Scientist: One target residue catches my eye first: an arginine in a loop near the end of the chain, with several more positive side chains around it. What are we working with?

Colleague: The target is a DUF3052 domain-containing protein from Clostridiaceae, possibly one domain of a longer chain. The binder is a 74-residue minibinder. Every structure and every outcome we discuss is computed by a prediction model; no assay has measured any of this binding.

Target sequence: MELLKKLKRKSQGQLVLLDLPELLEPLRKEFEDILSVENSLKEDKADFILAFFHTQEEIREKVPFIMEKVHADTLLWVSYPKKSSRKVSSDITRDKGWEIFGEYGYEPVSQISISEDYSALRFRPLKNIRSFRRNEEMILSEEGRKRSKGERGE
Starting binder sequence: SDLGLEKRTPKELSEFLYELKNYADYDDNIEYLIFGASQSARGANKAKDPEKKARLKQDAINTIREILREIAKQ

This is the structural model for those sequences.
């Protein structure tokens, strides 16, 4: 499955798959053929999460619960509708709607295509990013802004 | 070295970054640098102000040079 390679799955034996759109339901079977798939957050922290969102309100409401189940090495992907989709509309973009992650000290570090209609972003804690280099307008956290300024002044 | 990056359009820089994405599979730092360079190249492609376009294009080029240095260490 090329999508698992794009998601950078290595040794993770379970995927926590949150709010998979009906349009993408065939992907569930493809994941289930390779690893364990859990459709909800549990008590233990997860190693691998793919969560789908359609509105900025959903992000704000759900992200705090997701972040309770994330550790520093969790493979964390969040998915949203593409602007080019003719089937799905959203007020989320690559650059808009993700601000709450900054409150947790997380920054986006990668983007992939899930399908014709969905993209995904990978989020990591800032402290795991060694060469922080980013367009200033896109930095979500205050610590990231301070670090970007200091790294440029080397 | 000089791969003609400064002569390329923002769209051509984005295409070049797409060719580099396989190196991201094995290196989170390269993954992050590709993400940032792509962000700058896309911004340069959309920018209408010539000064902003030039700044974003140069940011993409500088980051691509860093990516190539990181790849060379492998």
């Amino acid at each position: 499955m090329e999508l698992l390679k794009k998601l950078k799955r290595k040794s993770q034996g379970q995927l926590v798959l949150l709010d998979l759109p009906e349009l993408l339901e065939p992907l569930r079977k493809e994941f289930e053929d390779i690893l364990s798939v859990e459709n909800s957050l549990k008590e233990d922290k997860a190693d691998f999460i793919l969560a789908f969102f359609h509105t900025q309100e959903e992000i704000r409401e759900k992200v705090p619960f997701i972040m309770e189940k994330v550790h520093a090495d969790t493979l964390l992907w969040v998915s949203y509708p593409k602007k080019s989709s003719r089937k799905v509309s959203s007020d989320i973009t690559r650059d808009k709607g993700w601000e709450i992650f900054g409150e947790y000290g997380y920054e986006p570090v990668s983007q992939i295509s899930i399908s014709e209609d969905y993209s995904a972003l990978r989020f990591r804690p800032l402290k795991n990013i060694r060469s922080f280099r980013r367009n200033e307008e896109m930095i979500l956290s205050e610590e990231g802004r301070k670090r970007s300024k200091g790294e440029r002044g080397e | 070295s000089d791969l003609g990056l400064e002569k390329r359009t923002p769209k051509e820089l984005s295409e070049f970054l797409y060719e580099l994405k396989n190196y991201a599979d094995y290196d989170d730092n390269i993954e992050y640098l590709i993400f940032g360079a792509s962000q700058s190249a896309r911004g340069a492609n959309k920018a209408k102000d010539p000064e902003k376009k030039a700044r974003l294009k140069q940011d993409a080029i500088n980051t691509i040079r860093e990516i190539l240095r990181e790849i060379a260490k492998q």

Scientist: So the arginine is the target's Arg133. What meets it in the starting design?

Colleague: Three binder residues: Tyr32 on the second helix, and Thr63 and Glu66 on the third, with Glu66 forming a salt bridge. Nearby, the binder's Asp28 and Glu31 pair with the target's Lys8 and Arg122, and Phe35 lies against a strand surface that includes Pro108 and Val109.

Scientist: Take the mutant with L33D and Q39P, both on the second helix. Is it deleterious to predicted binding of the target?

Colleague: Yes, deleterious by prediction, so the parent sequence stays. Leu33 only grazes the target's Ser131 and Arg133, while Gln39 rests on Met138. The model finds no reliable placement for either replacement. Proline tends to disrupt a helix, which may contribute, but the two changes can't be separated.

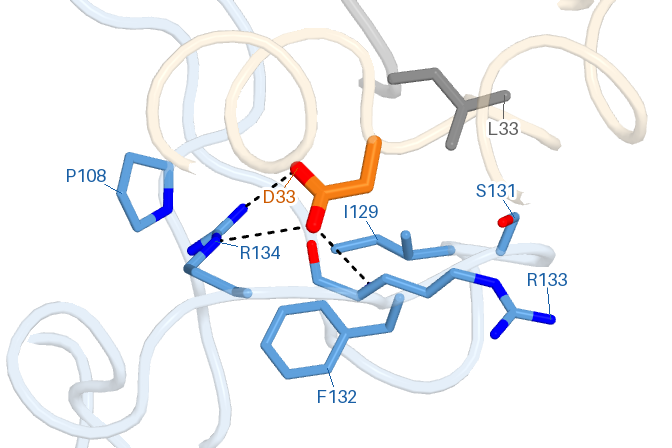
Close-up of L33D, old side chain gray and new one orange, with target residues including Ser131, Phe132 and Arg133 in blue. Dashes in these pictures mark polar contacts in a single prediction; the text follows the consensus of the predictions, so the two can differ.

Scientist: With respect to the target, is the mutant carrying E31Q and Y32K predicted to be an improvement on the parent sequence?

Colleague: No, a predicted step backward; the parent sequence is kept. Glu31 pairs with the target's Lys8 and Arg122 and hydrogen-bonds to Ser110. Tyr32 covers Val109, Ile129 and the loop from Ser131 to Arg134. The new contacts can't be read with confidence. My inference is that a lysine at 32 is repelled by the target's arginines, though the changes came together.

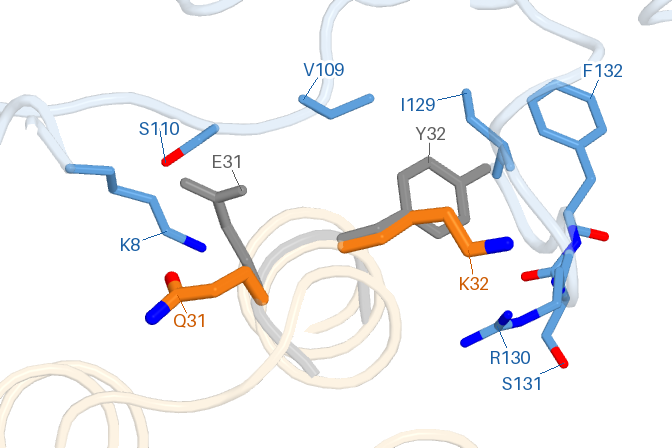
Close-up of Y32K and E31Q, laid onto the earlier design's pose, with target residues including Lys8, Val109 and Ser131.

Scientist: Predict the outcome of R42Y on complex formation with the target.

Colleague: Complex formation is predicted to be about unaffected, and the parent sequence doesn't change. Arg42, on the second helix, lies against the target's Arg94 despite their like charges. Tyr42 hardly reaches Arg94. Packing is lost along with the like charge, but the contacts don't show why the result is level.

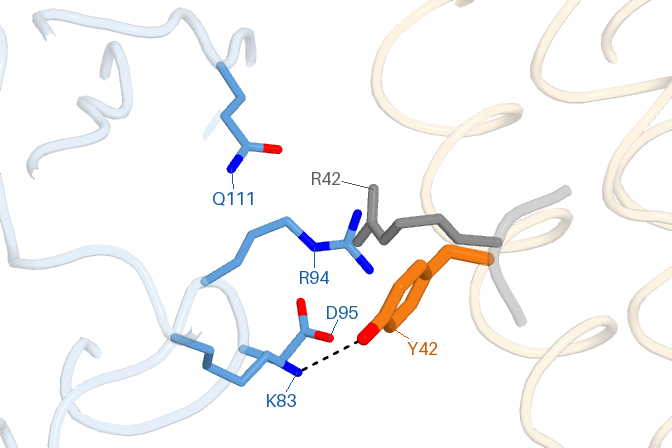
Close-up of R42Y, with target residues Lys83, Arg94, Asp95 and Gln111.

Scientist: Next, F35Y on the second helix with Q58R on the third. Is this pair of changes deleterious to predicted binding?

Colleague: No, it is predicted to be strongly advantageous, and this mutant becomes the parent sequence. Tyr35 still packs against the target's Pro108, Val109, Ser110 and Arg134, but leaves Gln111 and Leu121. Residue 58 has no steady target contact before or after. Elsewhere, the binder's Asp25 takes over from Asp28 in pairing with Lys8, and Tyr32 now hydrogen-bonds to Arg124. Perhaps tyrosine suits this polar surface by keeping the ring and adding a hydroxyl, but no mutant here isolates it from Q58R.

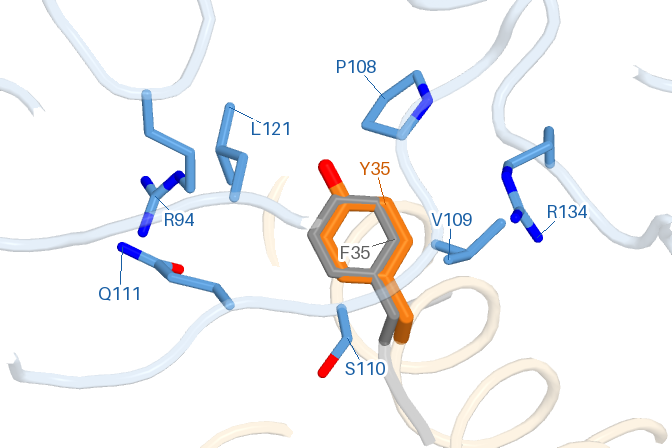
Close-up of F35Y, with target residues including Pro108, Val109, Ser110 and Arg134.

Scientist: Would you let me know whether L33H is predicted to improve on the parent sequence?

Colleague: No, it is predicted to be a large step backward, so it isn't carried forward. Leu33 packs on the target's Ser131 and Arg133; His33 keeps only Ser131. Two hydrogen bonds also go, from Asn29 to Ser131 and from Gln39 to the backbone of Asn135. A likely reason is that histidine is more polar than leucine and a poorer fit for a packing role.

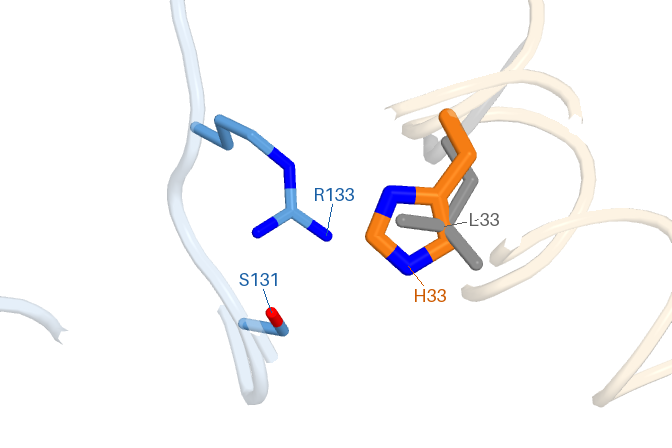
Close-up of L33H, with target residues Ser131 and Arg133.

Scientist: Predict the effect of Y32N on complex formation.

Colleague: Complex formation is predicted to be favoured, and Asn32 enters the parent sequence. Tyr32 was packing on the target's Val109 and Arg124 and hydrogen-bonding to Arg122 and Arg124. Asn32 instead hydrogen-bonds to the backbone of Ser131 and to Arg134. The binder's Glu31 regains its salt bridge with Arg122, and Glu66 gains a hydrogen bond to Ser131, while Asp25 loses Lys8. I infer that a small, polar side chain suits this polar loop.

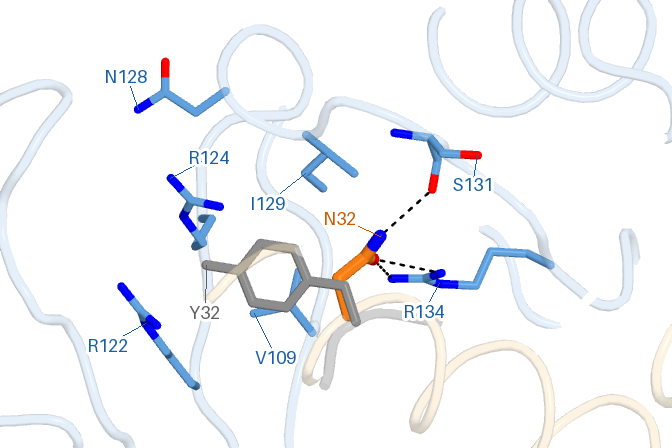
Close-up of Y32N, with target residues including Arg122, Arg124, Ser131 and Arg134.

Scientist: Now E31R together with N32Y. Is that mutant deleterious to predicted binding?

Colleague: No, it is predicted to be neutral, and the parent sequence stands. Arg31 puts a like charge near the target's Lys8 and Arg122, where Glu31 had salt bridges. Tyr32 returns to Val109, Arg122 and Arg124. Meanwhile Asp25 regains its salt bridge with Lys8, and Lys21 and Asn29 gain hydrogen bonds to the target's backbone. Those gains may offset the lost charge pairing, but the two changes remain tangled.

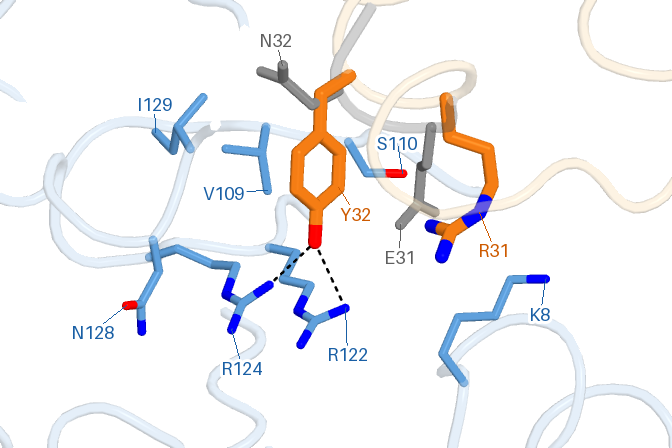
Close-up of N32Y and E31R, with target residues including Lys8, Val109, Arg122 and Arg124.

Scientist: And Y35W with E70R, the latter on the third helix: is it predicted to be better than the parent sequence?

Colleague: No, far worse by prediction, so the parent sequence holds. Oddly, Trp35 touches more of the target than Tyr35 does, adding Arg94, Gln111 and Leu121 and a hydrogen bond to the backbone of Pro108. Residue 70 makes only marginal contact either way. But Gln39 loses Asn135, and Glu66 loses its hydrogen bond to Ser131. Tryptophan's extra bulk may disturb the neighbouring contacts, though E70R could share the blame.

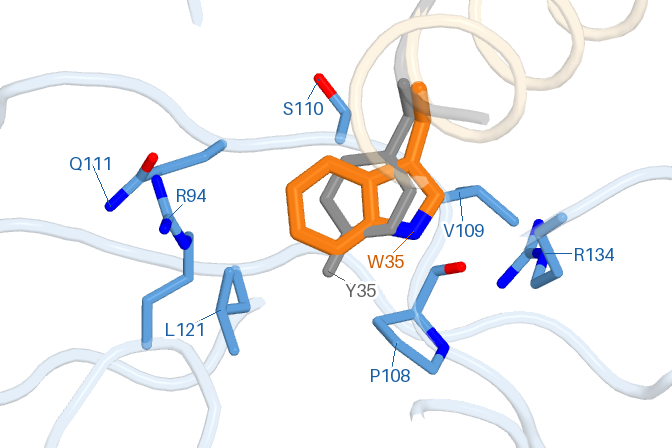
Close-up of Y35W, with target residues including Arg94, Pro108, Gln111 and Leu121.

Scientist: Predict the outcome of T63D, facing Arg133 from the third helix.

Colleague: It is predicted to leave complex formation about unchanged, and the parent sequence remains. Thr63 packs on the target's Arg133; Asp63 does too and adds a salt bridge. At the same time Glu66 loses its own salt bridge with Arg133 and its hydrogen bond to Ser131. It looks like one acid replacing another at the same arginine, with little net gain.

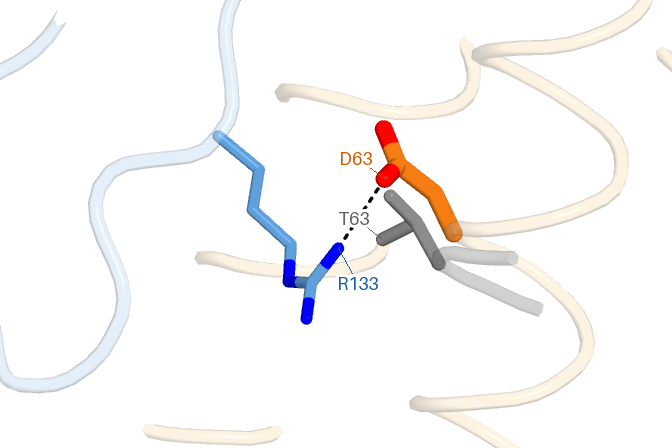
Close-up of T63D, with target residue Arg133.

Scientist: Is Q39H deleterious to predicted binding?

Colleague: Yes, strongly so by prediction; the parent sequence is retained. Gln39 hydrogen-bonds to the backbone of the target's Asn135 and packs on Asn135 and Met138. His39 keeps Met138 but turns to Arg94, and Arg42 loses its packing there. I suspect the side chain's amide matters, since histidine doesn't preserve the Asn135 contact.

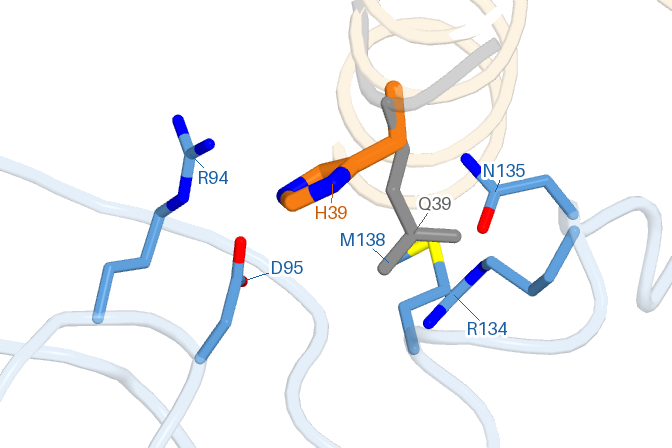
Close-up of Q39H, with target residues including Arg94, Asn135 and Met138.

Scientist: Would L56K, on the third helix, be a predicted improvement on the parent sequence?

Colleague: No, roughly equal by prediction, so nothing is carried forward. Leu56 packs on the target's Asn135, whereas Lys56 forms a salt bridge with Glu137. But the binder's Lys52 loses its own salt bridge with Glu137, and Glu31 loses Lys8. The new charge pair probably just replaces an old one.

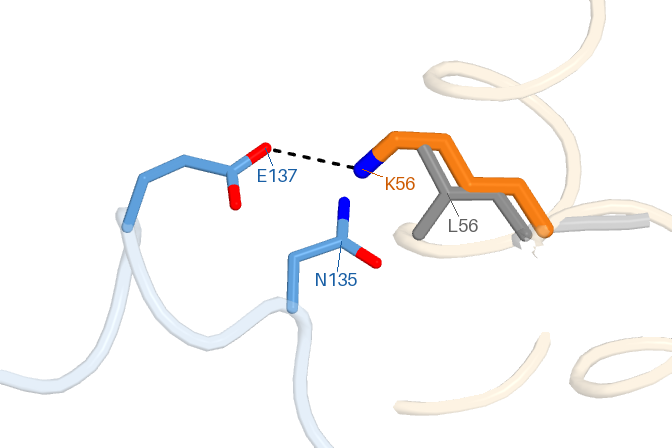
Close-up of L56K, with target residues Asn135 and Glu137.

Scientist: Predict what E66D does to complex formation.

Colleague: Complex formation is predicted to be about the same, and the parent sequence is unchanged. Glu66 has a salt bridge with the target's Arg133 and a hydrogen bond to Ser131. Asp66 keeps the first and loses the second. The shared negative charge probably accounts for the similar result.

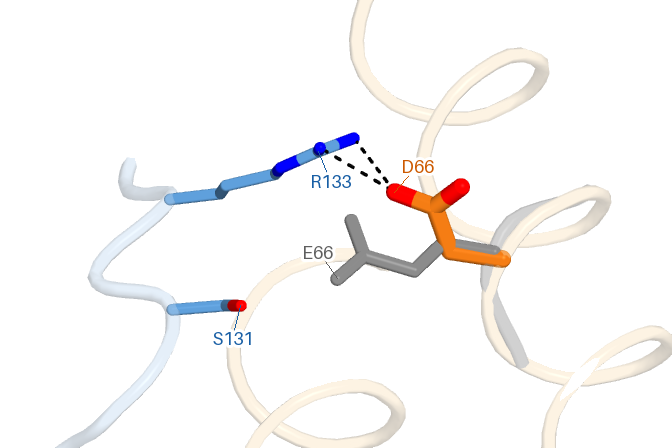
Close-up of E66D, with target residues Ser131 and Arg133.

Scientist: What about N32T with L33I, neighbours on the second helix? Is that mutant deleterious to predicted binding?

Colleague: No, neutral by prediction; the parent sequence stays. Thr32 gives up Ser131 and Arg134 on the target, packs on Val109 and Ile129, and hydrogen-bonds to Arg124. Ile33 packs on Ser131, where Leu33 had only brushed past. Asp25 gains salt bridges with Lys8 and Lys10, while Asp28 loses Arg124. Both replacements resemble the originals, one small and polar, the other hydrophobic, which may be why little changes.

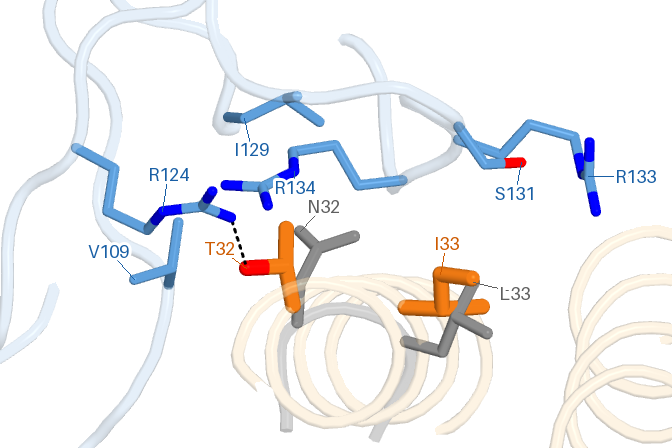
Close-up of N32T and L33I, with target residues including Val109, Arg124, Ile129 and Ser131.

Scientist: Is N22G, on the first helix, predicted to be an improvement?

Colleague: Yes, a predicted improvement, and Gly22 joins the parent sequence. Neither asparagine nor glycine has a steady target contact at 22. Nearby, Lys21 gains a hydrogen bond to the target's Ser110 and Asp25 a salt bridge with Lys8, while Glu31 loses its salt bridge with Arg122. Glycine, having no side chain, may let the adjoining loop settle differently, but the contacts don't prove it.

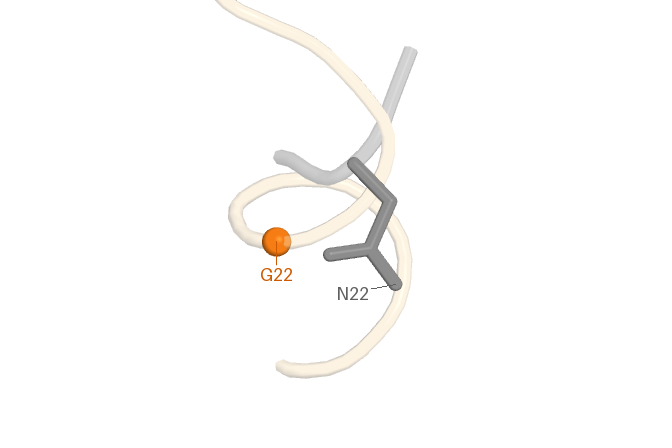
Close-up of N22G, where no target residue is close enough to be drawn.

Scientist: Predict the outcome of R42D combined with K52H, on the second and third helices.

Colleague: Complex formation is predicted to be disfavoured, so the parent sequence survives. Asp42 does gain a salt bridge with the target's Arg94, and His52 swaps a salt bridge with Glu137 for a hydrogen bond. However, Lys21 loses Ser110 and Asp25 loses Lys8. The loss of those contacts may outweigh the new charge pair; which change is responsible is unclear.

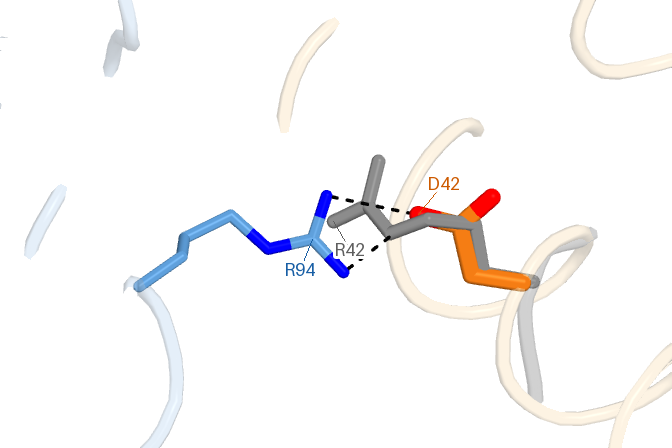
Close-up of R42D, with target residue Arg94.

Scientist: Then Y35K with K52Y. Is it deleterious to predicted binding?

Colleague: Yes, severely, according to the prediction, and the parent sequence is kept. Tyr35 packs on the target's Pro108, Val109, Ser110 and Arg134, and Lys52 pairs with Glu137. The replacements have no trustworthy placement. Lysine at 35 removes the aromatic ring and brings a positive charge towards Arg134, a plausible cause, but K52Y may matter too.

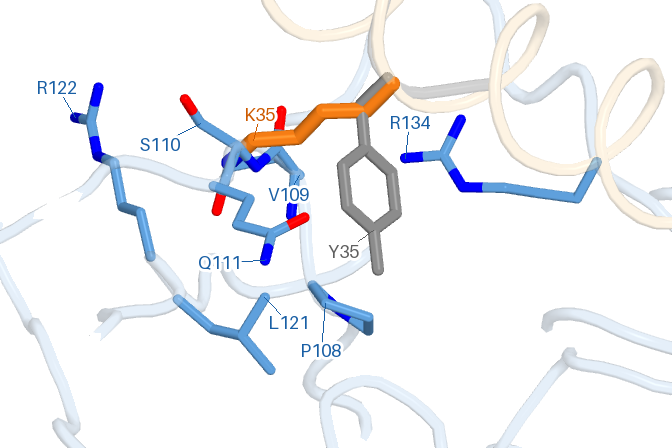
Close-up of Y35K, laid onto the earlier design's pose, with target residues including Pro108, Val109, Ser110 and Arg134.

Scientist: Does N32D come out as a predicted improvement on the parent sequence?

Colleague: No, about equal by prediction, so Asn32 remains. Asp32 forms a salt bridge with the target's Arg124 and packs on Val109 and Ile129, but loses the hydrogen bond to the backbone of Ser131. Glu31 also loses its hydrogen bond to Ser110. The added charge seems only to compensate for what asparagine was doing.

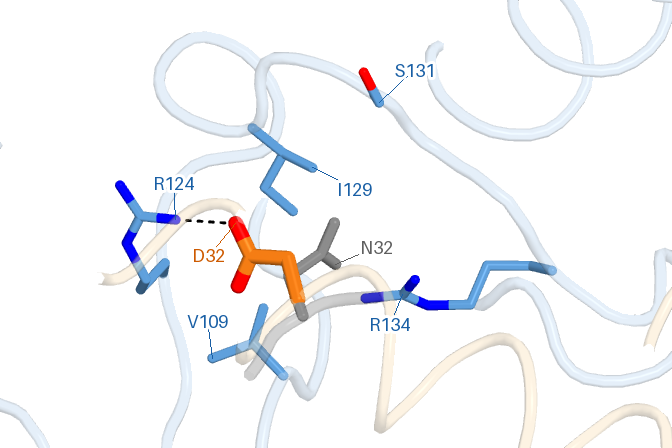
Close-up of N32D, with target residues including Val109, Arg124, Ser131 and Arg134.

Scientist: Predict the effect of R42F on complex formation.

Colleague: Complex formation is predicted to be disfavoured, and the parent sequence keeps Arg42. Phe42 hardly meets the target's Arg94, and Lys21 and Asp25 again lose Ser110 and Lys8, as with R42D plus K52H. Tyr42 also lost the Arg94 packing, without a clear penalty, in an earlier parent sequence, so the contacts don't fully explain this.

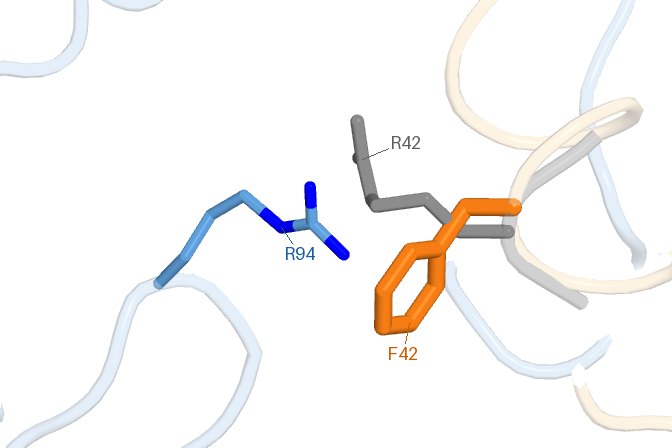
Close-up of R42F, with target residue Arg94.

Scientist: Which sequence finishes as the overall best?

Colleague: The one carrying N22G, Y32N, F35Y and Q58R, predicted to be far better than the start.

Final binder sequence: SDLGLEKRTPKELSEFLYELKGYADYDDNIENLIYGASQSARGANKAKDPEKKARLKRDAINTIREILREIAKQ

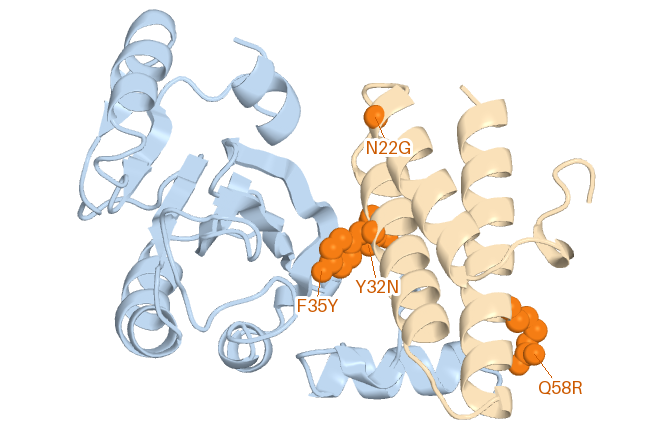
The whole final complex, target pale blue and binder pale orange, with side chains that differ from the start as orange spheres.

Scientist: So what does this target want from a binder?

Colleague: The predictions favor acids facing its positive patch. In the final model Asp25, Asp28, Glu31 and Glu66 pair with the target's Lys8, Lys10, Arg122 and Arg133. Extra acids at 32 or 63 bring no clear gain, and Asp serves about as well as Glu at 66.

Scientist: And the second helix?

Colleague: Position 35 favors tyrosine against Pro108 and Val109; tryptophan and lysine both fare far worse, though each had a companion change. Position 32 favors a small polar residue: asparagine beats tyrosine when tested alone, threonine and aspartate come out level with it, and lysine is best avoided, with the caveat that it was paired. Position 33 favors a hydrophobic residue such as leucine, with histidine a clear thing to avoid. Position 39 favors glutamine for Asn135 and Met138, not histidine and probably not proline.

Scientist: What stays uncertain?

Colleague: Arginine is the safest choice at 42, yet its contact with Arg94 doesn't explain why. Glycine at 22 helps without touching the target, and the share owed to Q58R is unknown. The broader lesson is that more contact isn't automatically better: Trp35 and Asp42 both gain contacts, in mutants that are predicted to lose ground.